Mutations in a nanobody directed at NapD

The target was NapD from Flavobacteriaceae, the chaperone of periplasmic nitrate reductase. Its binding site was a largely hydrophobic stretch of β-strands bordered by loops bearing acidic residues.

Target sequence: MPIKSYLVHPSEGKKDQLAQKLSNMEHCEVLPAENEEVLILVTETNSKQEEEILKENLEQISDIKLMAMVSGFDTPKNT

Starting nanobody (VHH): QVQLQESGGGLVQAGGSLRLSCAASEHIDNINVLGWFRQAPGKEREFVAAINAEDGSTYYADSVKGRFTISRDNAKRTQYLQMSSLKPEDTAVYYCAALRLWRRGGKYYVKEYWGQGTQVTVSS

Structure prediction before any mutation:
Amino acid sequence: MPIKSYLVHPSEGKKDQLAQKLSNMEHCEVLPAENEEVLILVTETNSKQEEEILKENLEQISDIKLMAMVSGFDTPKNT
Amino acid sequence: QVQLQESGGGLVQAGGSLRLSCAASEHIDNINVLGWFRQAPGKEREFVAAINAEDGSTYYADSVKGRFTISRDNAKRTQYLQMSSLKPEDTAVYYCAALRLWRRGGKYYVKEYWGQGTQVTVSS
Repeated sequence: MPIKSYLVHPSEGKKDQLAQKLSNMEHCEVLPAENEEVLILVTETNSKQEEEILKENLEQISDIKLMAMVSGFDTPKNT
Repeated sequence: QVQLQESGGGLVQAGGSLRLSCAASEHIDNINVLGWFRQAPGKEREFVAAINAEDGSTYYADSVKGRFTISRDNAKRTQYLQMSSLKPEDTAVYYCAALRLWRRGGKYYVKEYWGQGTQVTVSS
């Protein structure tokens, strides 16, 4: 099952709103940074098809200013 | 006082190549991700490429896959972005970044180091 991690910069003033929106999405866990206006998004999907649907849904979110795939960060789903 | 310094930008014809370099002024402990971002006039900054500092895995925006390559040289504290098959749409200021992400007391923290940017202009 693929697990992926992202650093997500929300649009200005939208961190909490975006965190709530992403946390309600299937296959997503959101880890807000305490010291910056950024979120860590961890995703886990059960198939390639679910991953592509999730990717498409993420691309439609206008409150995401910047999103970069990262790995090697110690998160609940990435250990 | 860590500083990142980009170099290698410039003017190039469509279809050409450039190699961007980014050097850190001193060692940064526990960097998780090294990356490149870009911002065209009137547009928001966008992700271009990243390399995981621990395992060397690379990630690219769809718009640059197959044309750009990120790499690094740990001994020189330098990361590189090799750009090939350049298009006018690649015209932007390119920023290098180093990202430290850590967990303490059940909470998550991020420190971002950014360069000043280097201009890349691709003429048709």

The target's strands presented Leu7, His9, Leu31, Ile40 and Leu66 through Val70, with one neighboring loop carrying Glu34 and Asn35 and another carrying Ser71, Phe73 and Asp74. The starting binder met this surface with all three CDRs and part of its framework. Numbering is sequential along each chain and follows no antibody scheme.

All structures were modeled, so every effect on binding is a prediction rather than a measurement. Each variant mutated only the binder and was compared with the parent sequence, the best design up to that point.

1. Glutamine in place of Asn52 and phenylalanine in place of Trp102: probably a worse binder, by prediction. Asn52 in CDR2 had hydrogen bonded to target Ser71, including its backbone, while Trp102 in CDR3 only grazed target Asn35 and Phe73. The variant could not be placed reliably on the target. The longer glutamine may have misaligned those bonds, but the two mutations were not separated. Neither was kept.

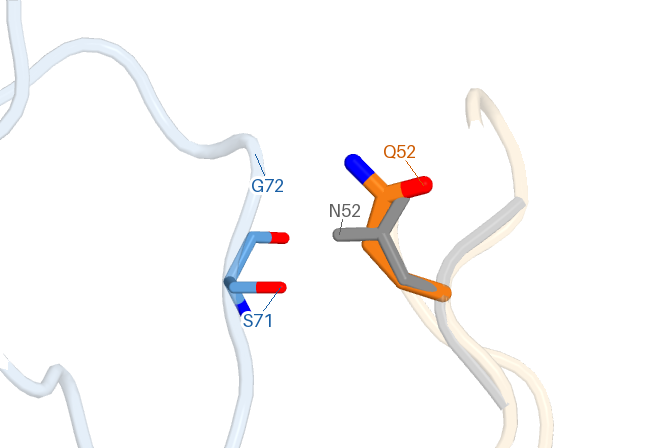
Glutamine (orange) in place of Asn52 (gray), overlaid on the parent pose near target Ser71 and Gly72 (blue). Each close-up shows one of several predicted models, with close polar atoms joined by dashes; the description keeps to bonds found in a majority of the models.

2. In the modeled complex, valine in place of Ala53, phenylalanine in place of Tyr108 and leucine in place of Val110 made a roughly affinity-neutral change. Position 53 in CDR2 had no consistent contact either way. In CDR3, Phe108 traded target Phe73 for Ala33, while Leu110 traded target Leu7 and Ala33 for Ile40. Both kept their backbone hydrogen bonds, and the hydrophobic gains and losses may have canceled. The parent sequence stayed.

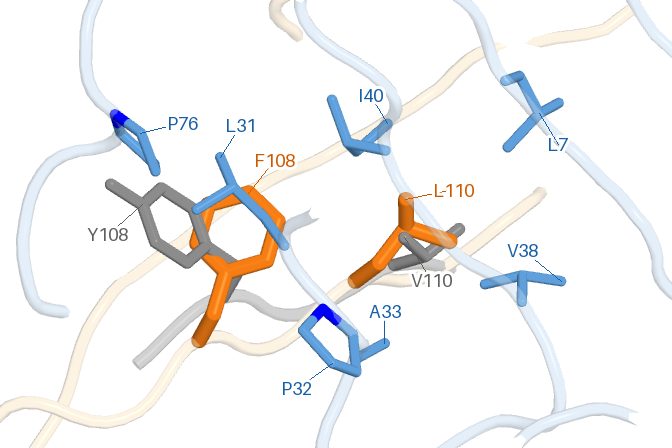
Phenylalanine in place of Tyr108 and leucine in place of Val110, with target Leu7, Leu31, Val38 and Ile40.

3. Model output for serine in place of Leu101, arginine in place of Lys107 and asparagine in place of Tyr108: improved binding. In CDR3, Ser101 still touched target Phe73, and Asn108 retained target Leu31 and the backbone bond to Glu34. Both lost target Ile40, which binder Val110 picked up, and binder Arg103 reached target Thr75. Position 107 lost its salt bridge to target Glu34, and binder Asn52 lost a bond to target Ser71, so the contacts did not readily explain the gain. This variant became the parent sequence.

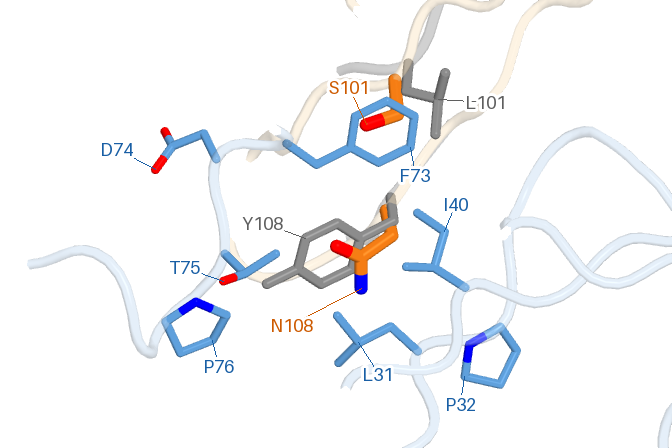
Asparagine in place of Tyr108 and serine in place of Leu101, with target Leu31, Ile40 and Phe73.

4. Evaluated leucine in place of Glu54 and arginine in place of Ser101. This variant was predicted to bind far more weakly than the parent sequence and was dropped. Glu54 in CDR2 had no lasting contact, whereas Ser101 lay against target Phe73. A long, charged arginine may have fitted poorly beside that ring, although there was no dependable model of the complex to confirm it.

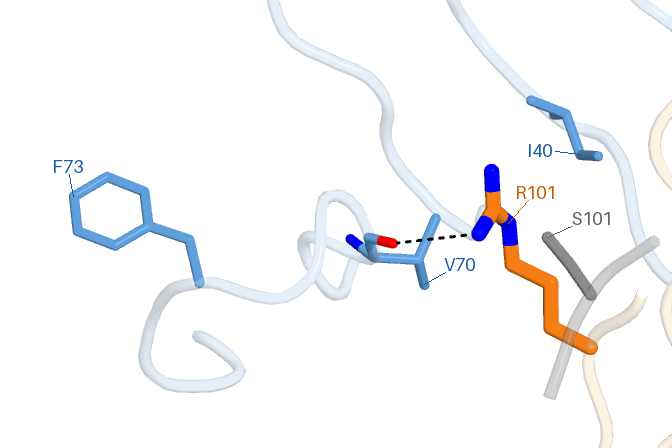
Arginine in place of Ser101, with target Ile40, Val70 and Phe73.

5. For the binder carrying aspartate in place of Ala50, alanine in place of Glu54 and isoleucine in place of Tyr59, predicted association was strongly disfavored. Within CDR2, Ala50 had brushed target Met69, and Tyr59 had rested on target Met69 and Ser71. The variant's placement was uncertain. Burying a carboxylate near methionine was one plausible cost, and none of the mutations was carried forward.

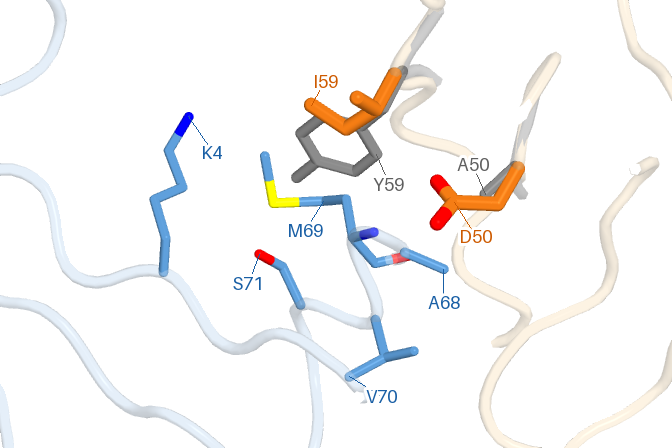
Isoleucine in place of Tyr59 and aspartate in place of Ala50, overlaid on the parent pose near target Met69, Val70 and Ser71.

6. Threonine in place of Ser101 and valine in place of Glu112: predicted to be a much worse binder. Glu112 in CDR3 had hydrogen bonded to target His9, which a valine side chain cannot do, and threonine added a branch beside target Phe73. Either could have mattered, but no convincing bound arrangement emerged. The parent sequence was retained.

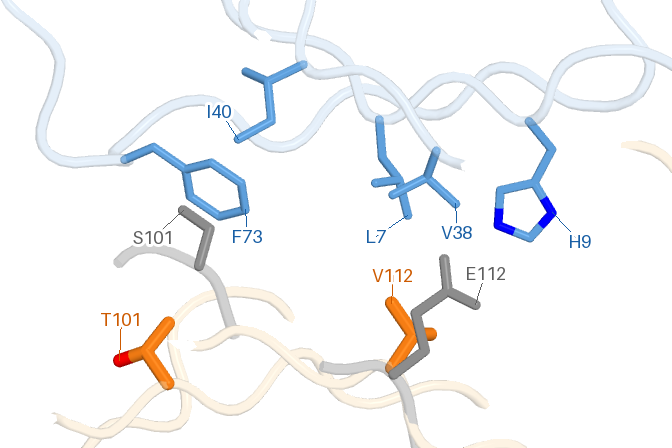
Threonine in place of Ser101 and valine in place of Glu112, overlaid on the parent pose near target His9 and Phe73.

7. In complex with the target, tyrosine in place of Asn108 and leucine in place of Val110 were computed to enhance affinity. The restored tyrosine added contacts with target Ile40 and Asp74 and bonded to the latter's backbone. Leu110 left target Ala33 but reached Leu7 and Phe73 while keeping Val38 and Ile40. Fuller coverage of this hydrophobic patch probably outweighed binder Leu99 losing target Leu7 and binder Arg103 losing target Thr75. Leu110 had also appeared in the neutral variant 2, so any benefit may have depended on its neighbors. Both mutations entered the parent sequence.

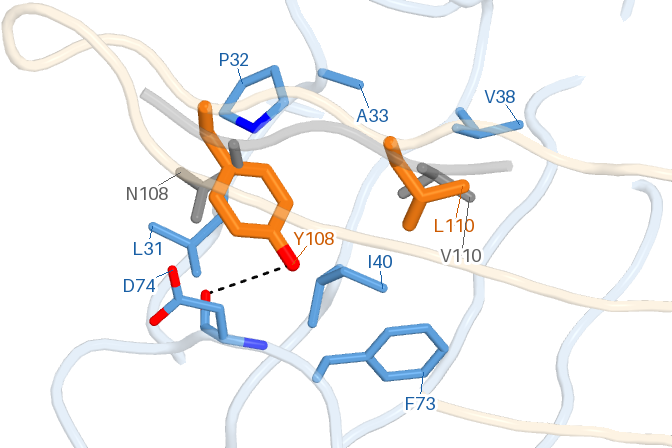
Leucine in place of Val110 and tyrosine in place of Asn108, with target Val38, Ile40, Phe73 and Asp74.

8. Model output for serine in place of Leu99, glutamate in place of Tyr108 and isoleucine in place of Leu110: severely impaired binding. These CDR3 residues had together covered target Leu7, Leu31, Val38, Ile40 and Phe73. The new complex was poorly defined. Lost hydrophobic surface, an acid near target Asp74 and altered branching at binder position 110 were all possible causes. The variant was discarded.

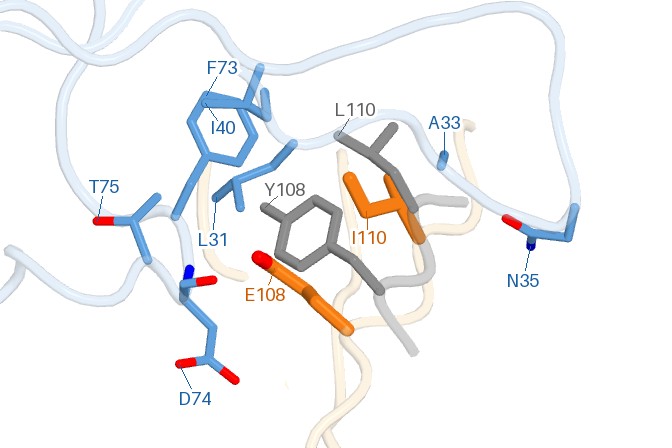
Glutamate in place of Tyr108 and isoleucine in place of Leu110, overlaid on the parent pose near target Leu31, Ile40 and Asp74.

9. Evaluated isoleucine in place of Tyr59 and arginine in place of Lys111. This variant was predicted to bind more strongly and became the parent sequence. Ile59 gave up tyrosine's hydrogen bond to target Ser71 and settled against target Met69 and Val70, suitable partners for an aliphatic side chain. Binder Asn52 gained packing against target Ser71. Position 111 in CDR3 only skimmed target Asn35 and Glu36 before and after, making Ile59 the likelier contributor, though it was not isolated. Its poor showing in variant 5 may have reflected the accompanying mutations or the different parent.

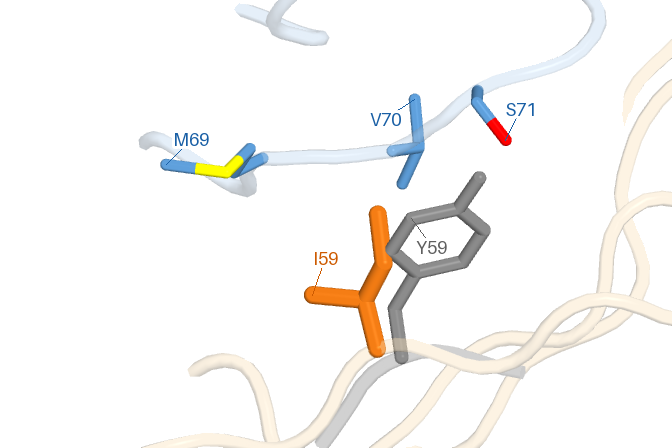
Isoleucine in place of Tyr59, with target Met69, Val70 and Ser71.

10. For the binder carrying threonine in place of Asn32 and serine in place of Tyr108, computed association was much less favorable. Asn32 in CDR1 had bonded to the backbone of target Gly72 and touched Phe73. In this parent, Tyr108 lay on target Leu31 and paired with the Glu34 backbone. The shorter side chains may have fallen out of reach, but the variant had no trustworthy pose. It was set aside.

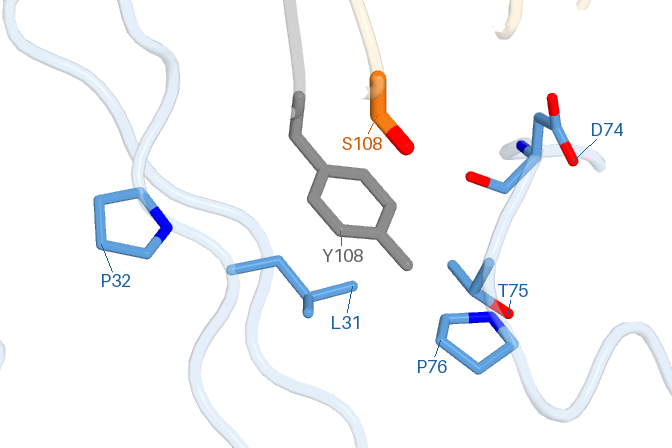
Serine in place of Tyr108, overlaid on the parent pose near target Leu31, Pro32 and Asp74.

11. Proline in place of both Val33 and Arg103: expected to be a far worse binder. Val33 in CDR1 had contacted target Val70 and Phe73, and Arg103 in CDR3 had formed a salt bridge with target Asp74. The prolines removed that positive charge and may have distorted both loops. The binding geometry remained unresolved, and the parent sequence stood.

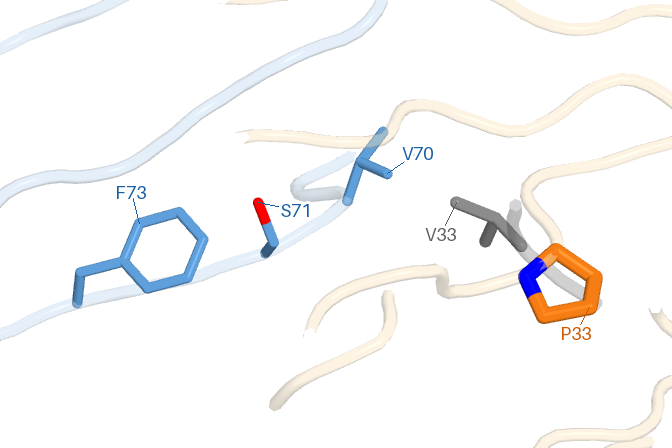
Proline in place of Val33, with target Val70, Ser71 and Phe73.

12. In the modeled complex, threonine in place of Ser101 and lysine in place of Arg107 made a strongly affinity-reducing change. Thr101 still touched target Phe73 but lacked the bond that serine made to the target Asp74 backbone in this parent. Lys107 lay against target Glu34 as arginine had. Binder Asn32, Glu44 and Leu110 also lost packing against target Gly72, Lys65 and Phe73, respectively. Threonine's extra methyl group may have shifted the interface, consistent with variant 6, though neither variant tested it alone. Both mutations were dropped.

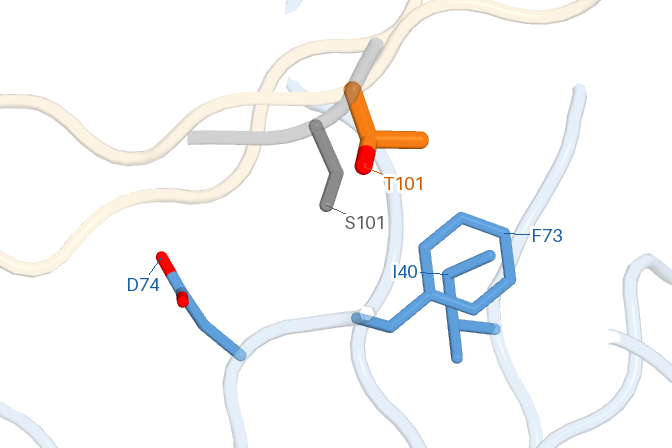
Threonine in place of Ser101, with target Ile40, Phe73 and Asp74.

13. Model output for asparagine in place of Arg107 and glycine in place of Tyr109: greatly impaired binding. Both parent residues had leaned on target Glu34, and Tyr109 also on target Asn35. No reliable complex was obtained. Glycine removed the ring and may have loosened the CDR3 segment whose backbone bonded to this loop. The parent sequence was unchanged.

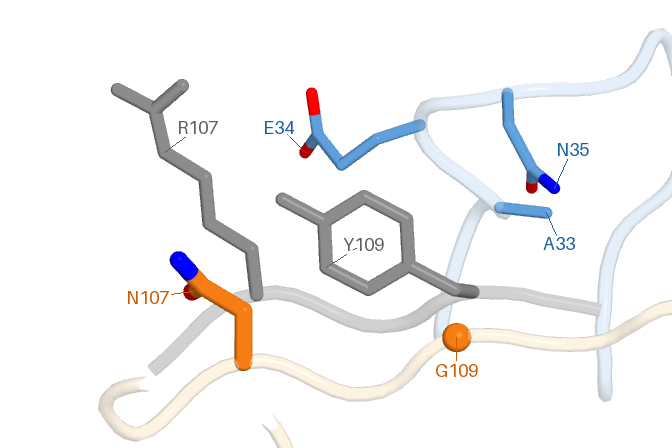
Glycine in place of Tyr109 and asparagine in place of Arg107, overlaid on the parent pose near target Glu34 and Asn35.

14. Evaluated arginine in place of Tyr108 and methionine in place of Leu110. This variant was expected to bind far more weakly and was not kept. Arginine brought charge to a position that had faced target Leu31, while flexible methionine replaced a leucine seated among target Leu7, Val38, Ile40 and Phe73. Poorer hydrophobic fit was plausible, but the pose was too uncertain to show it.

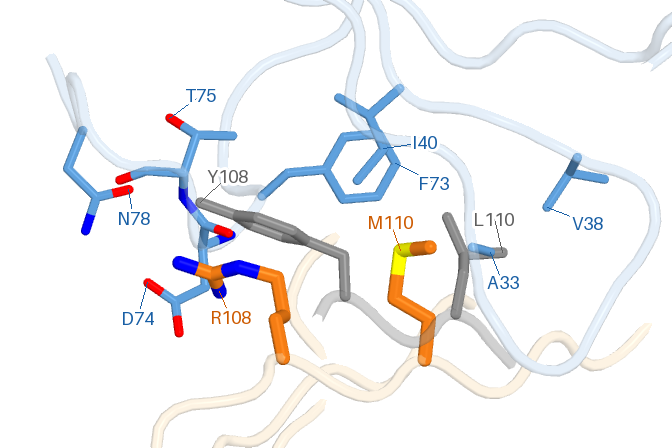
Methionine in place of Leu110 and arginine in place of Tyr108, overlaid on the parent pose near target Val38, Ile40 and Phe73.

15. For the binder carrying phenylalanine in place of both Ile59 and Tyr108, and methionine in place of Glu112, predicted association was heavily disfavored. Phe59 touched target Ser71 instead of Met69 and Val70, and Met112 exchanged the bond to target His9 for contact with Leu7. Phe108 added target Ala33 and Ile40, but binder Asn32, Val33 and Asn52 lost contacts along target Ser71 to Phe73. Since variant 2 had tolerated Phe108, the other mutations seemed likelier causes. The parent sequence stayed.

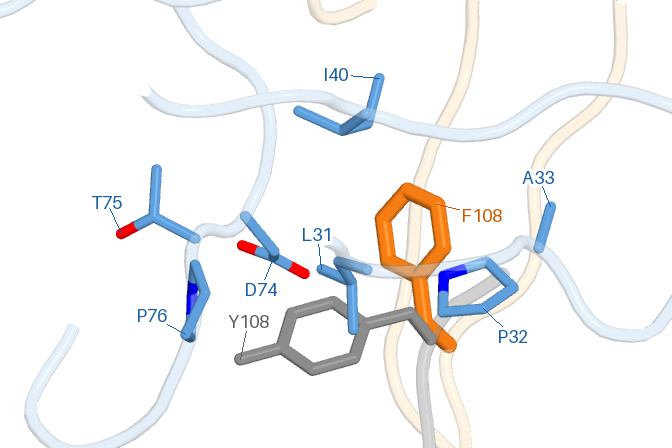
Phenylalanine in place of Tyr108, with target Leu31, Ala33 and Ile40.

16. Alanine in place of Val33 and glycine in place of Tyr109: a much worse binder, as predicted by the modeling. The first trimmed a side chain that had met target Val70 and Phe73, and the second removed one that had covered target Glu34 and Asn35. Packing probably suffered at both loops, although the variant found no clear orientation. It was discarded.

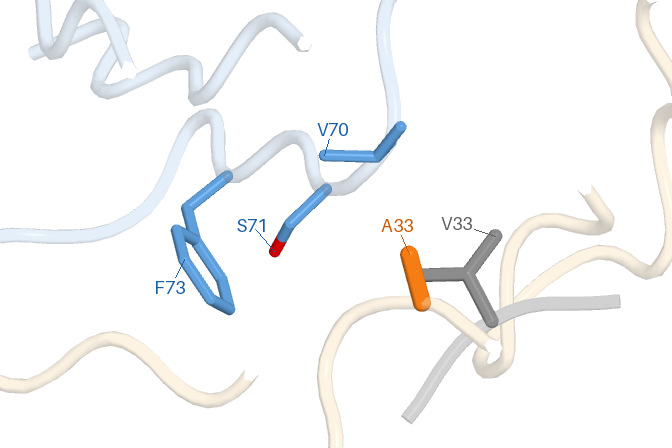
Alanine in place of Val33, with target Val70, Ser71 and Phe73.

17. In complex with the target, alanine in place of Leu99 and methionine in place of Tyr109 were computed to reduce affinity sharply. Alanine probably could not reach target Phe73 as leucine had, and methionine lacked the flat ring that had lain over target Glu34 and Asn35. The new contacts could not be assigned with confidence, and neither mutation was kept.

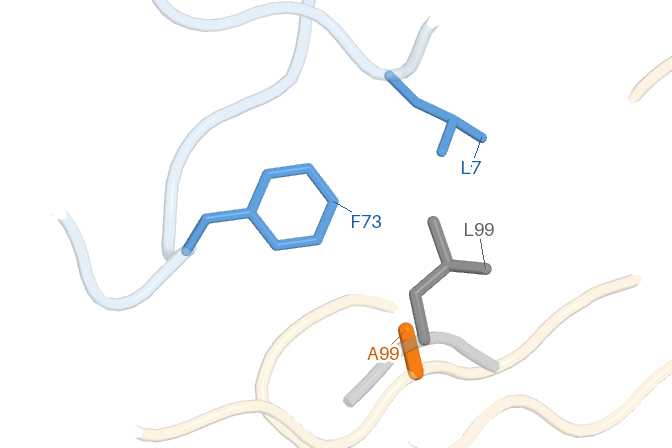
Alanine in place of Leu99, overlaid on the parent pose near target Leu7 and Phe73.

18. Model output for lysine in place of Ser57 and leucine in place of Ile59: greatly weakened binding. Ser57 in CDR2 had lightly touched target Ser71, and Ile59 had fitted against target Met69 and Val70. Lysine's bulk or leucine's different branching could have interfered, but without a credible pose the size of the loss went unexplained. The parent sequence was retained.

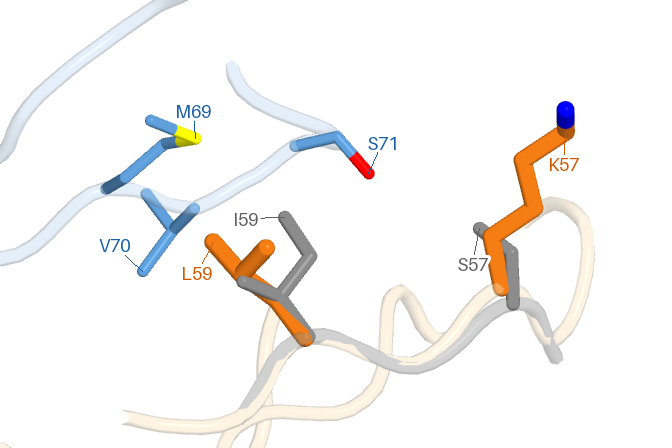
Leucine in place of Ile59 and lysine in place of Ser57, overlaid on the parent pose near target Met69, Val70 and Ser71.

The best design overall was variant 9, which differed from the start by Ile59, Ser101, Arg107, Leu110 and Arg111. It had a confidently modeled interface and was predicted to bind far better than the starting nanobody.

Final sequence: QVQLQESGGGLVQAGGSLRLSCAASEHIDNINVLGWFRQAPGKEREFVAAINAEDGSTIYADSVKGRFTISRDNAKRTQYLQMSSLKPEDTAVYYCAALRSWRRGGRYYLREYWGQGTQVTVSS

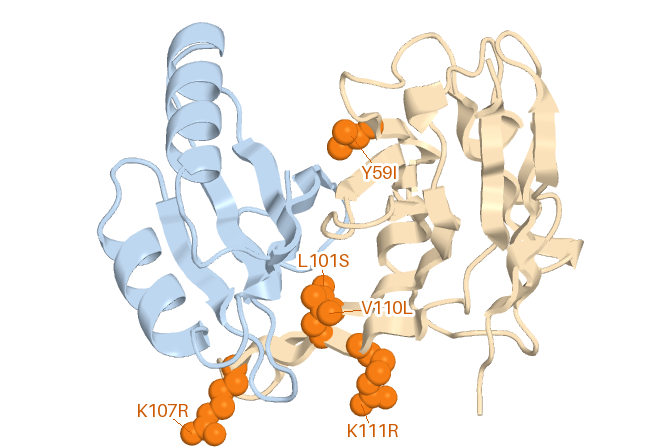
The final complex, with the target pale blue, the binder pale orange and side chains that differ from the start as orange spheres.

The predictions favored hydrophobic side chains of suitable shape over the target's strands and Phe73. Binder Leu110 covered target Leu7, Val38 and Ile40, binder Ile59 covered target Met69 and Val70, and binder Val33 and Leu99 helped surround target Phe73. Framework Phe37 and Phe47, never varied, lay over target Ala68. Around this core, the favored design placed polar binder residues against target partners: Asn32 at the Gly72 backbone, Asn52 at Ser71, a small Ser101 and a basic Arg103 at Asp74, and Glu112 at His9. Binder residues 107 to 110 held the target's Glu34 and Asn35 through backbone bonds and packing, including the Tyr109 ring.

Binder position 108 accommodated tyrosine, phenylalanine or asparagine in at least one background, whereas variants with glutamate, arginine or serine there fared badly. The predictions also disfavored variants with threonine or arginine at 101, smaller residues at 33, 99 or 109, nonpolar residues at 112, or prolines at 33 and 103. Every variant combined mutations, so these preferences at single positions remain inferences.